# Nanobody mutations against Stringent starvation protein A

Target, Stringent starvation protein A: MEKSFYHIVPCSRSARLIRKFRRHGIHFEVEAIPNSDNVRFLFPDLPVKQYHVVHLVFGEAGSPYIEDVHLAIIKVHE

Starting nanobody, numbered sequentially along the chain: QVQLQESGGGLVQAGGSLRVSCAASGRPSSDYTVAWFRQAPGKEREFLAAMLWGDTPVYGDSVRGRFTISRDYAKNSVDLQLDGLRPEDTAVYYCAAIDPDEGFLRAENYDYWGQGTQVTVSS

All structures and changes in binding described here were predicted by computation, and none was measured.

## Trial 1: T56I/L105M

T56I/L105M scored below the starting design, which remained the baseline. Binder Thr56 in CDR2 had rested against target Ile18 and hydrogen-bonded to Arg22, while Leu105 in CDR3 had contacted target Cys11. Isoleucine lacks threonine's hydroxyl, a possible cost, but the variant could not be placed reliably and neither mutation was isolated.

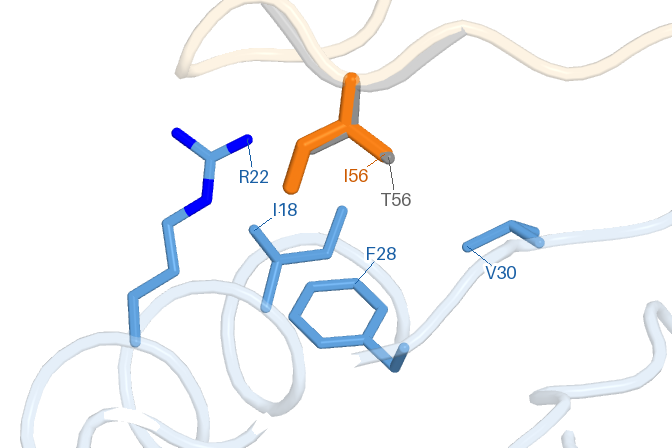
T56I overlaid on the baseline pose, with the old side chain in gray, the new one in orange and target Ile18, Arg22, Phe28 and Val30 in blue. Dashes in these pictures mark polar contacts in a single prediction; the text follows the consensus of the predictions, so the two can differ.

## Trial 2: W53Y/T56N

The CDR2 pair W53Y/T56N was predicted to weaken binding. Binder Trp53 had covered Ala15, Ile18 and Arg19 on a target helix, with Thr56 also against Ile18. Tyrosine and asparagine offer less nonpolar surface, which may have mattered, although no dependable model showed their contacts.

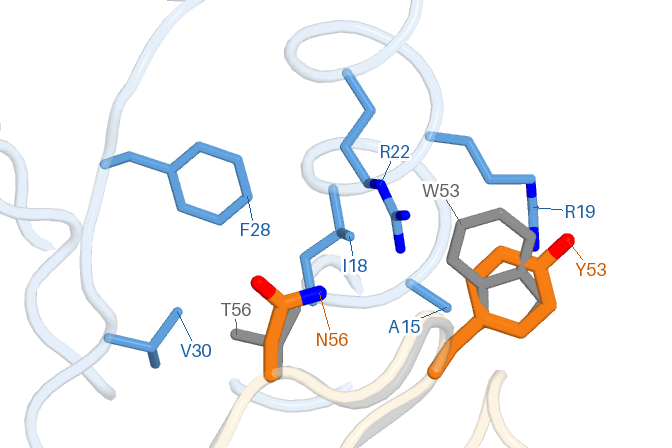
W53Y/T56N beside target Ala15, Ile18, Arg19 and Arg22.

## Trial 3: F104D/L105D

F104D/L105D in CDR3 came out behind in the prediction. Binder Phe104 had lain against target Cys11 and Val39, and Leu105 against Cys11. The variant's placement was uncertain, but two carboxylates would plausibly suit this nonpolar patch poorly, especially near target Asp37.

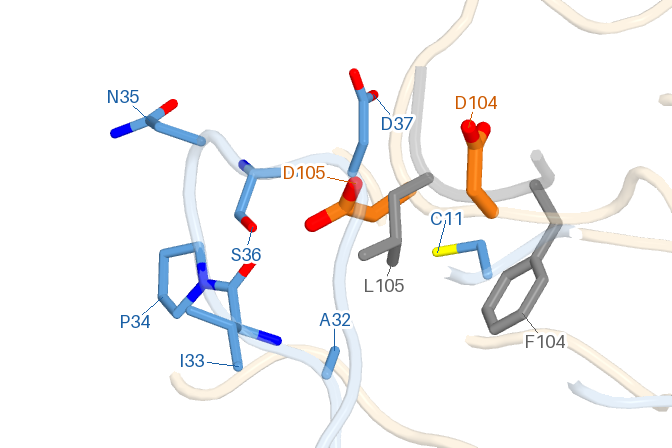
F104D/L105D superimposed on the baseline pose, near target Cys11, Ala32 and Asp37.

## Trial 4: D101E/F104K

D101E/F104K was predicted to strengthen binding and became the baseline. Binder Lys104 lay against target Asp37, giving up the phenylalanine's contacts with Cys11 and Val39. Binder residue 101 stayed peripheral, grazing target Ser12 and Ala15 before, and Ser12 and Arg16 after.

Nearby, binder Gly103 gained a hydrogen bond between its backbone and that of target Ser12. Binder Leu105 gained contact with target Ala32 and a backbone hydrogen bond to Asp37, while framework Asp61 lost contact with target Pro34. A better seated CDR3, with a positive charge near Asp37, could explain the gain, though neither mutation could be credited alone.

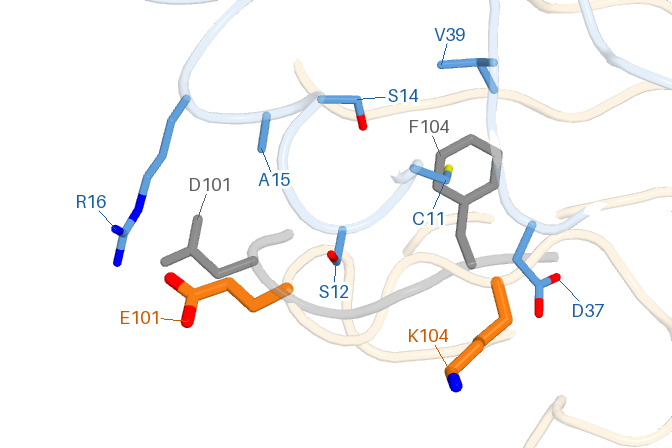
D101E/F104K with target Cys11, Ser12, Arg16, Asp37 and Val39.

## Trial 5: P100S/G103S

P100S/G103S scored far below the baseline. Binder Pro100 had only brushed target Cys11, Ser12 and Ala15, and Gly103 had made the backbone bond to Ser12. No reliable complex emerged. Losing proline's rigidity may have unsettled CDR3, but the old contacts did not explain so large a drop.

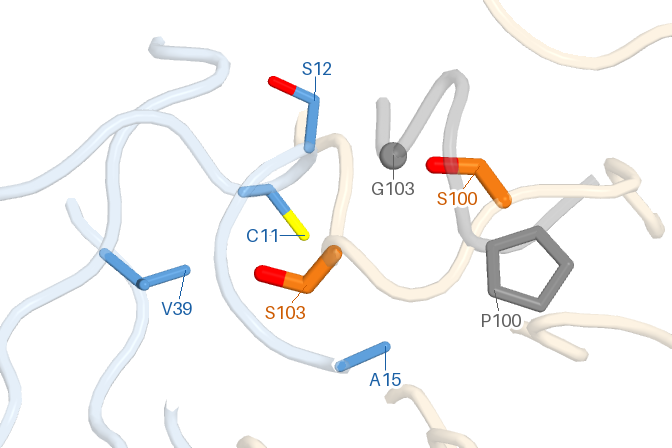
P100S/G103S overlaid on the baseline pose, beside target Cys11, Ser12 and Ala15.

## Trial 6: L52R/T56N

L52R/T56N was expected to hurt badly. Binder Leu52 and Thr56 had both sat against target Ile18 and Val30, with Thr56 also bonded to Arg22. The new contacts could not be assigned, but a charged arginine and a polar amide were probably poor partners for those hydrophobic side chains.

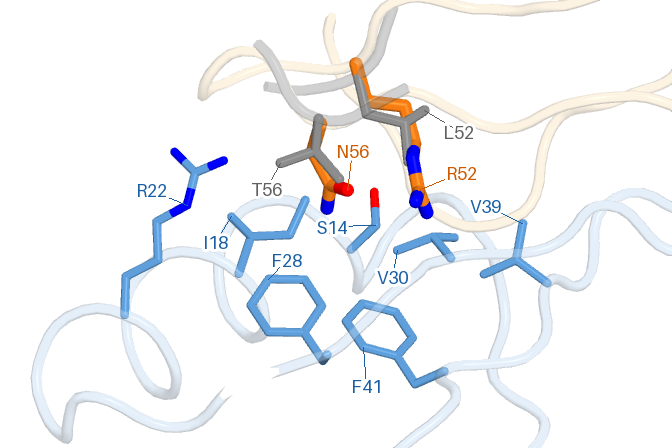
L52R/T56N set onto the baseline pose, with target Ile18, Arg22 and Val30.

## Trial 7: L52I/E102G

With L52I/E102G, the design was far inferior by the score. Binder Leu52 had contacted target Ile18 and Val30, whereas Glu102 had scarcely reached target Ser12. Isoleucine branches closer to the backbone and glycine loosens a loop, so either could have disturbed the fit. The model was too uncertain to tell which.

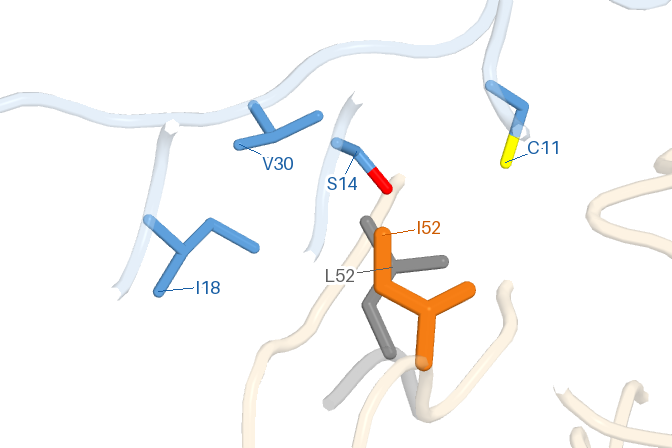
L52I among target Cys11, Ser14, Ile18 and Val30.

## Trial 8: L52V/G54A

L52V/G54A came out far behind in the prediction. Binder Gly54 had hydrogen-bonded through its backbone to target Arg22, close to where Leu52 met target Ile18 and Val30. Valine has a shorter reach than leucine, and alanine might have strained the loop, but no trustworthy structure was available to check either idea.

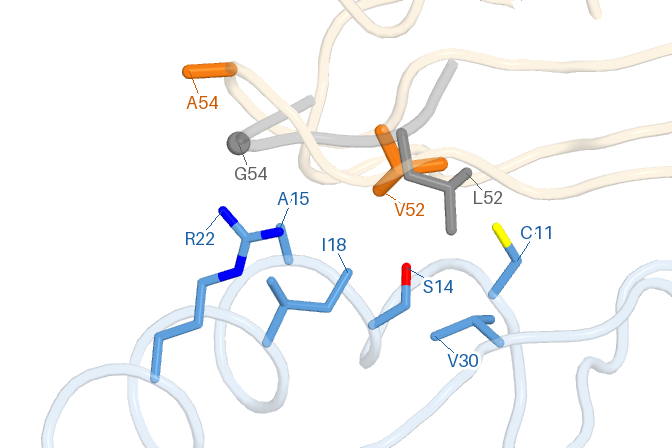
L52V/G54A facing target Ile18, Arg22 and Val30.

## Trial 9: E102R/R106K

E102R/R106K scored above the baseline, and both mutations were carried forward. Binder Lys106 kept the arginine's contacts with target Asn35, Ser36 and Asp37, including the backbone hydrogen bond to Asp37, but lost the salt bridge. Binder Arg102, like the glutamate before it, only grazed target Ser12. These contacts did not account for the improvement.

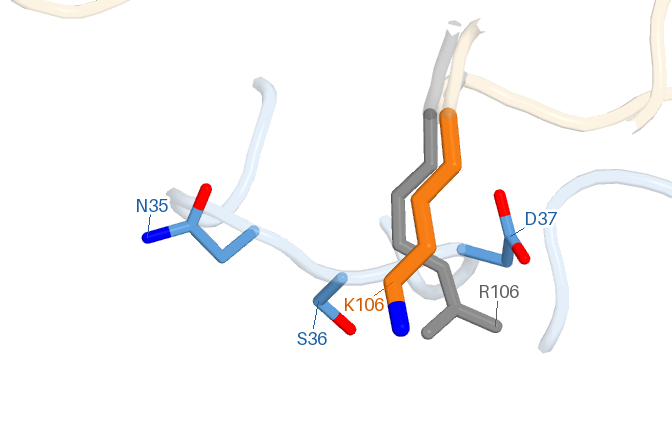
R106K beside target Asn35, Ser36 and Asp37.

## Trial 10: Y59H/G103D

Y59H/G103D came out about level with the baseline and was not kept. Binder Asp103 preserved the backbone bond to target Ser12, adding contact with Cys11 and a hydrogen bond to Ser14. Binder residue 59 hardly reached target Ala32 in either form. The cost of taking a carboxylate out of water may have offset the added contacts.

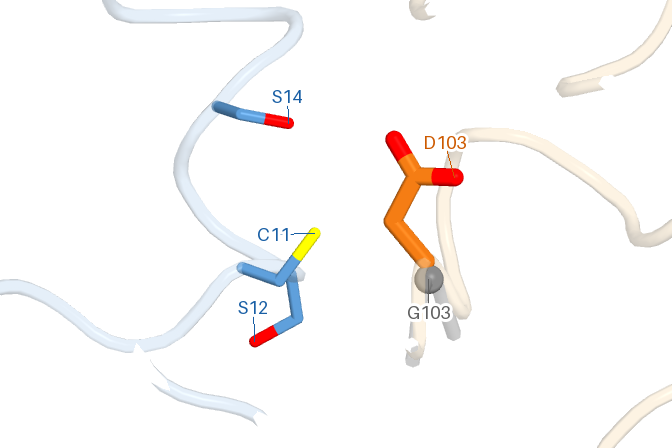
G103D with target Cys11, Ser12 and Ser14.

## Trial 11: G54Y/Y59I

G54Y/Y59I was predicted to weaken binding greatly. Binder Tyr54 spread over target Ile18, Arg19 and Arg22, but the glycine's backbone bond to Arg22 disappeared. Binder Thr56 also lost its bond to Arg22, and Trp53 its contact with Arg19, while Ile59 stayed marginal at target Ala32. The added ring appeared to displace interactions worth more than its own.

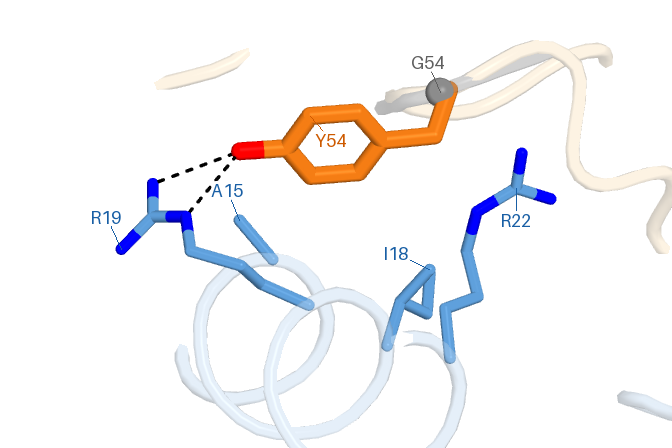
G54Y next to target Ala15, Ile18, Arg19 and Arg22.

## Trial 12: V58W/P100H

By the score, V58W/P100H was far inferior. Binder Val58 had fitted against Val30, Glu31 and Ala32 on a target strand, while Pro100 had made only glancing contacts. Tryptophan may have been too bulky, or CDR3 may have needed its proline. The variant had no well-defined binding position from which to judge.

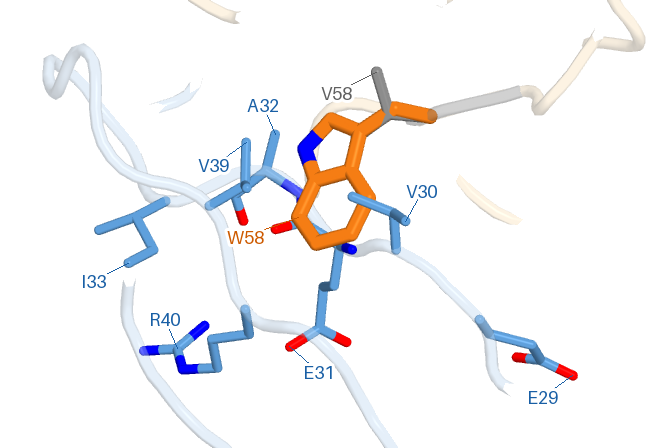
V58W superimposed on the baseline pose, along target Val30, Glu31 and Ala32.

## Trial 13: W53L/G54R

The W53L/G54R variant scored far below the baseline. It replaced the binder's ring over target Ala15, Ile18 and Arg19, along with the glycine bonded to target Arg22. Its own contacts were unresolved, but leucine offers less surface, and an arginine near two target arginines would risk repulsion.

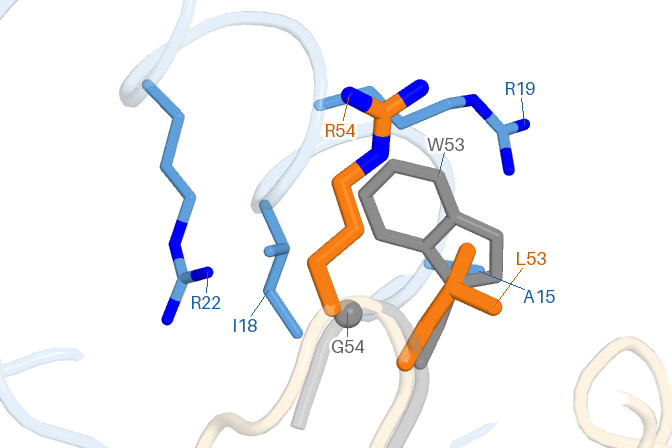
W53L/G54R with target Ala15, Ile18, Arg19 and Arg22.

## Trial 14: L105M/K106R

L105M/K106R was expected to hurt. Binder Met105 retained the leucine's contacts with target Cys11 and Val39 but not Ala32. Binder Arg106 kept target Asn35, lost Ser36 and formed a salt bridge with Asp37. Both positions lost their backbone hydrogen bonds to Asp37, suggesting that the salt bridge could not make up for a less closely held loop.

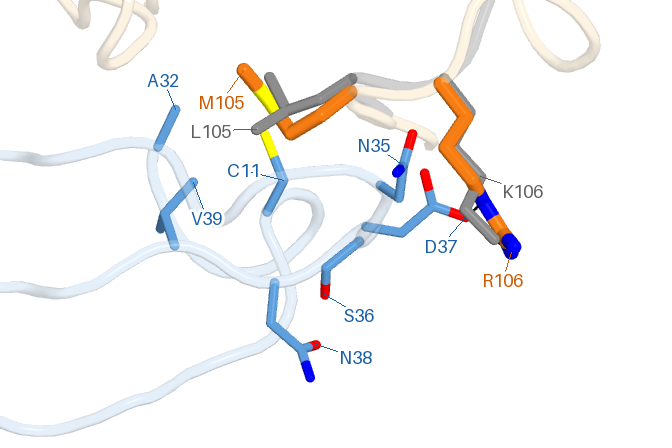
L105M/K106R near target Cys11, Ala32, Asn35, Asp37 and Val39.

## Trial 15: G54F/E101Q

The prediction put G54F/E101Q far behind. Binder Glu101 had only skimmed target Ser12, whereas Gly54 had supplied the backbone bond to target Arg22. Crowding by a ring at position 54 would fit the tyrosine result, although this variant could not be positioned with confidence and E101Q may have contributed.

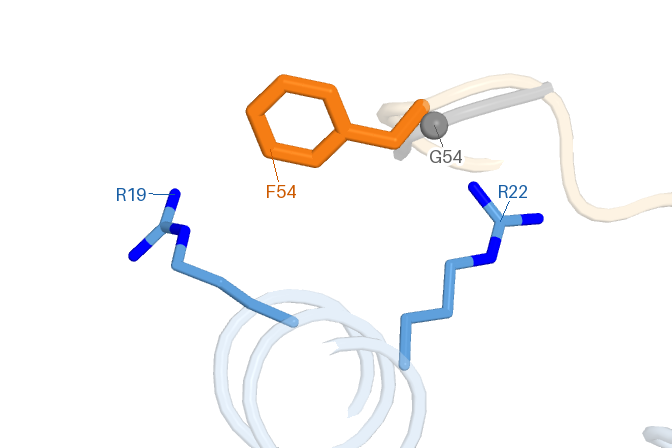
G54F overlaid on the baseline pose, by target Arg19 and Arg22.

## Trial 16: W53D/K106R

W53D/K106R was inferior by the score. Binder Asp53 still touched target Ala15 and formed a salt bridge with Arg19, but lost the tryptophan's packing against Ile18 and Arg19. Binder Arg106 lost target Ser36 while keeping its backbone bond to Asp37, and both it and Lys104 gained salt bridges to Asp37. The new charge pairs apparently did not compensate for the lost packing.

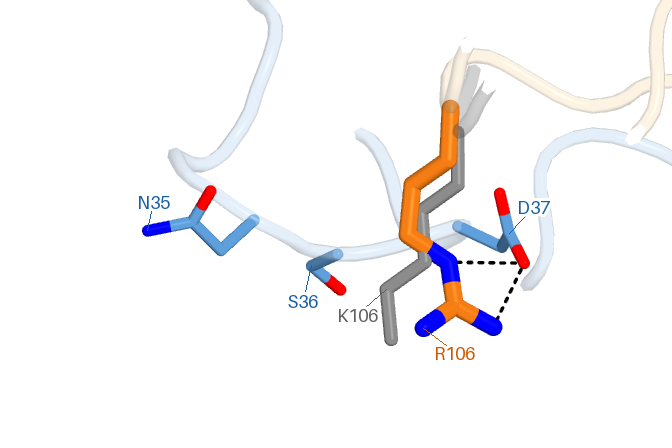
K106R alongside target Asn35, Ser36 and Asp37.

## Trial 17: W53F/K104Y

W53F/K104Y came out ahead in the prediction and became the baseline. Binder Phe53 kept target Ile18 and Arg19 but no longer covered Ala15. Binder Tyr104 traded the lysine's contact with target Asp37 for packing against Cys11, Ser14 and Val39, plus a hydrogen bond to Ser14. A ring with a hydroxyl seemed well matched to this mixed surface, though its effect was not isolated.

Binder Glu101 also gained a salt bridge with target Arg19, and Leu105 gained packing against target Asp37. In exchange, binder Leu52 and Val58 lost target Val30 and Glu31, respectively, and Gly103 lost its backbone bond to target Ser12.

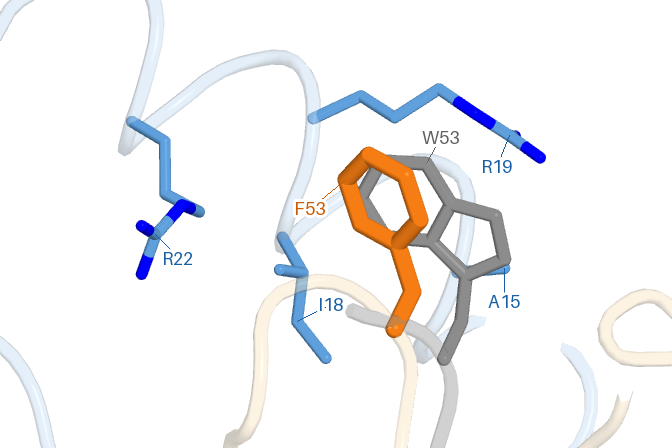
W53F beside target Ala15, Ile18, Arg19 and Arg22.

## Trial 18: F53W/V58F

F53W/V58F was predicted to weaken binding sharply. Binder Phe53 had contacted target Ile18 and Arg19, and Val58 had contacted target Val30 and Ala32. The new arrangement was uncertain. Because earlier baselines had accommodated Trp53, suspicion fell more on the bulk of Phe58.

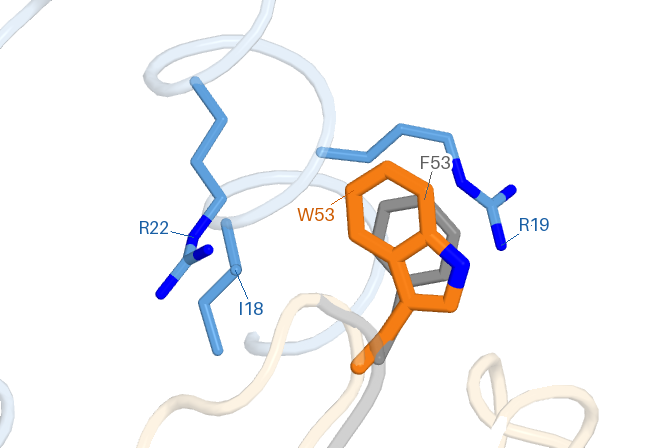
F53W with target Ile18, Arg19 and Arg22.

## Trial 19: L52W/G54S

L52W/G54S scored far below the baseline. It enlarged both binder Leu52, which had rested on target Ile18, and Gly54, which had bonded to target Arg22. Crowding between CDR2 and the helix was a plausible cause, with no reliable complex to confirm it.

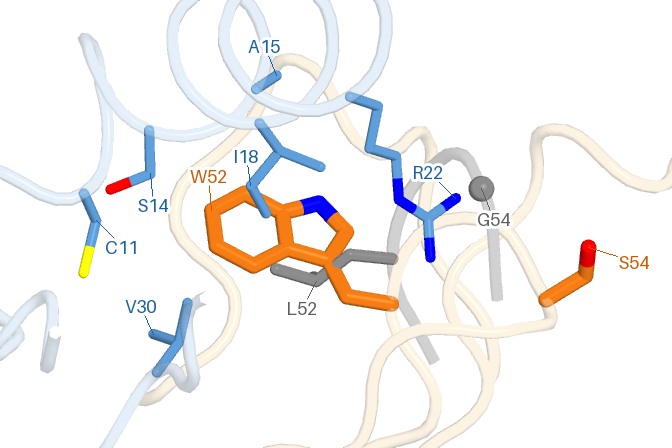
L52W/G54S near target Ala15, Ile18, Arg22 and Val30.

## Final design: W53F/D101E/E102R/F104Y/R106K

The best design came from trial 17 and scored far above the start, with moderate confidence in its modelled interface.

Final sequence: QVQLQESGGGLVQAGGSLRVSCAASGRPSSDYTVAWFRQAPGKEREFLAAMLFGDTPVYGDSVRGRFTISRDYAKNSVDLQLDGLRPEDTAVYYCAAIDPERGYLKAENYDYWGQGTQVTVSS

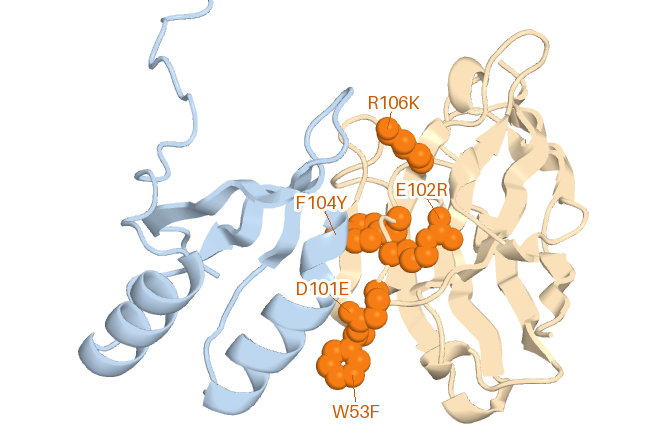
The whole final complex, with the target in pale blue, the binder in pale orange and the side chains changed from the start as orange spheres.

## What the predictions favored

In CDR2, the predictions favored an aromatic residue at 53 against target Ile18 and Arg19, Leu52 and Thr56 against Ile18, and a compact Val58 on target Val30 and Ala32. Binder Gly54 supplied a backbone hydrogen bond to target Arg22. The framework also contributed in the final model, where Asp61 met target Pro34, and Arg64 lay against target Glu31 and bonded to the Ala32 backbone.

In CDR3, they favored Tyr104, with its ring on target Cys11 and Val39 and a hydrogen bond to Ser14, beside a hydrophobic Leu105 against Cys11 and Asp37. Binder Lys106 contacted target Asp37, and acidic Glu101 paired with target Arg19. Binder Arg102 was retained without a clear contact role.

The predictions argued against replacing binder Leu52, Gly54 or Pro100, or putting a large ring at 58, since every such variant fell far behind. Variants that replaced Thr56 or Leu105 also lost ground. All mutations came in pairs, so these preferences remained inferences. Overall, the models favored preserving close nonpolar packing and the Gly54 backbone bond over adding bulk or salt bridges at their expense.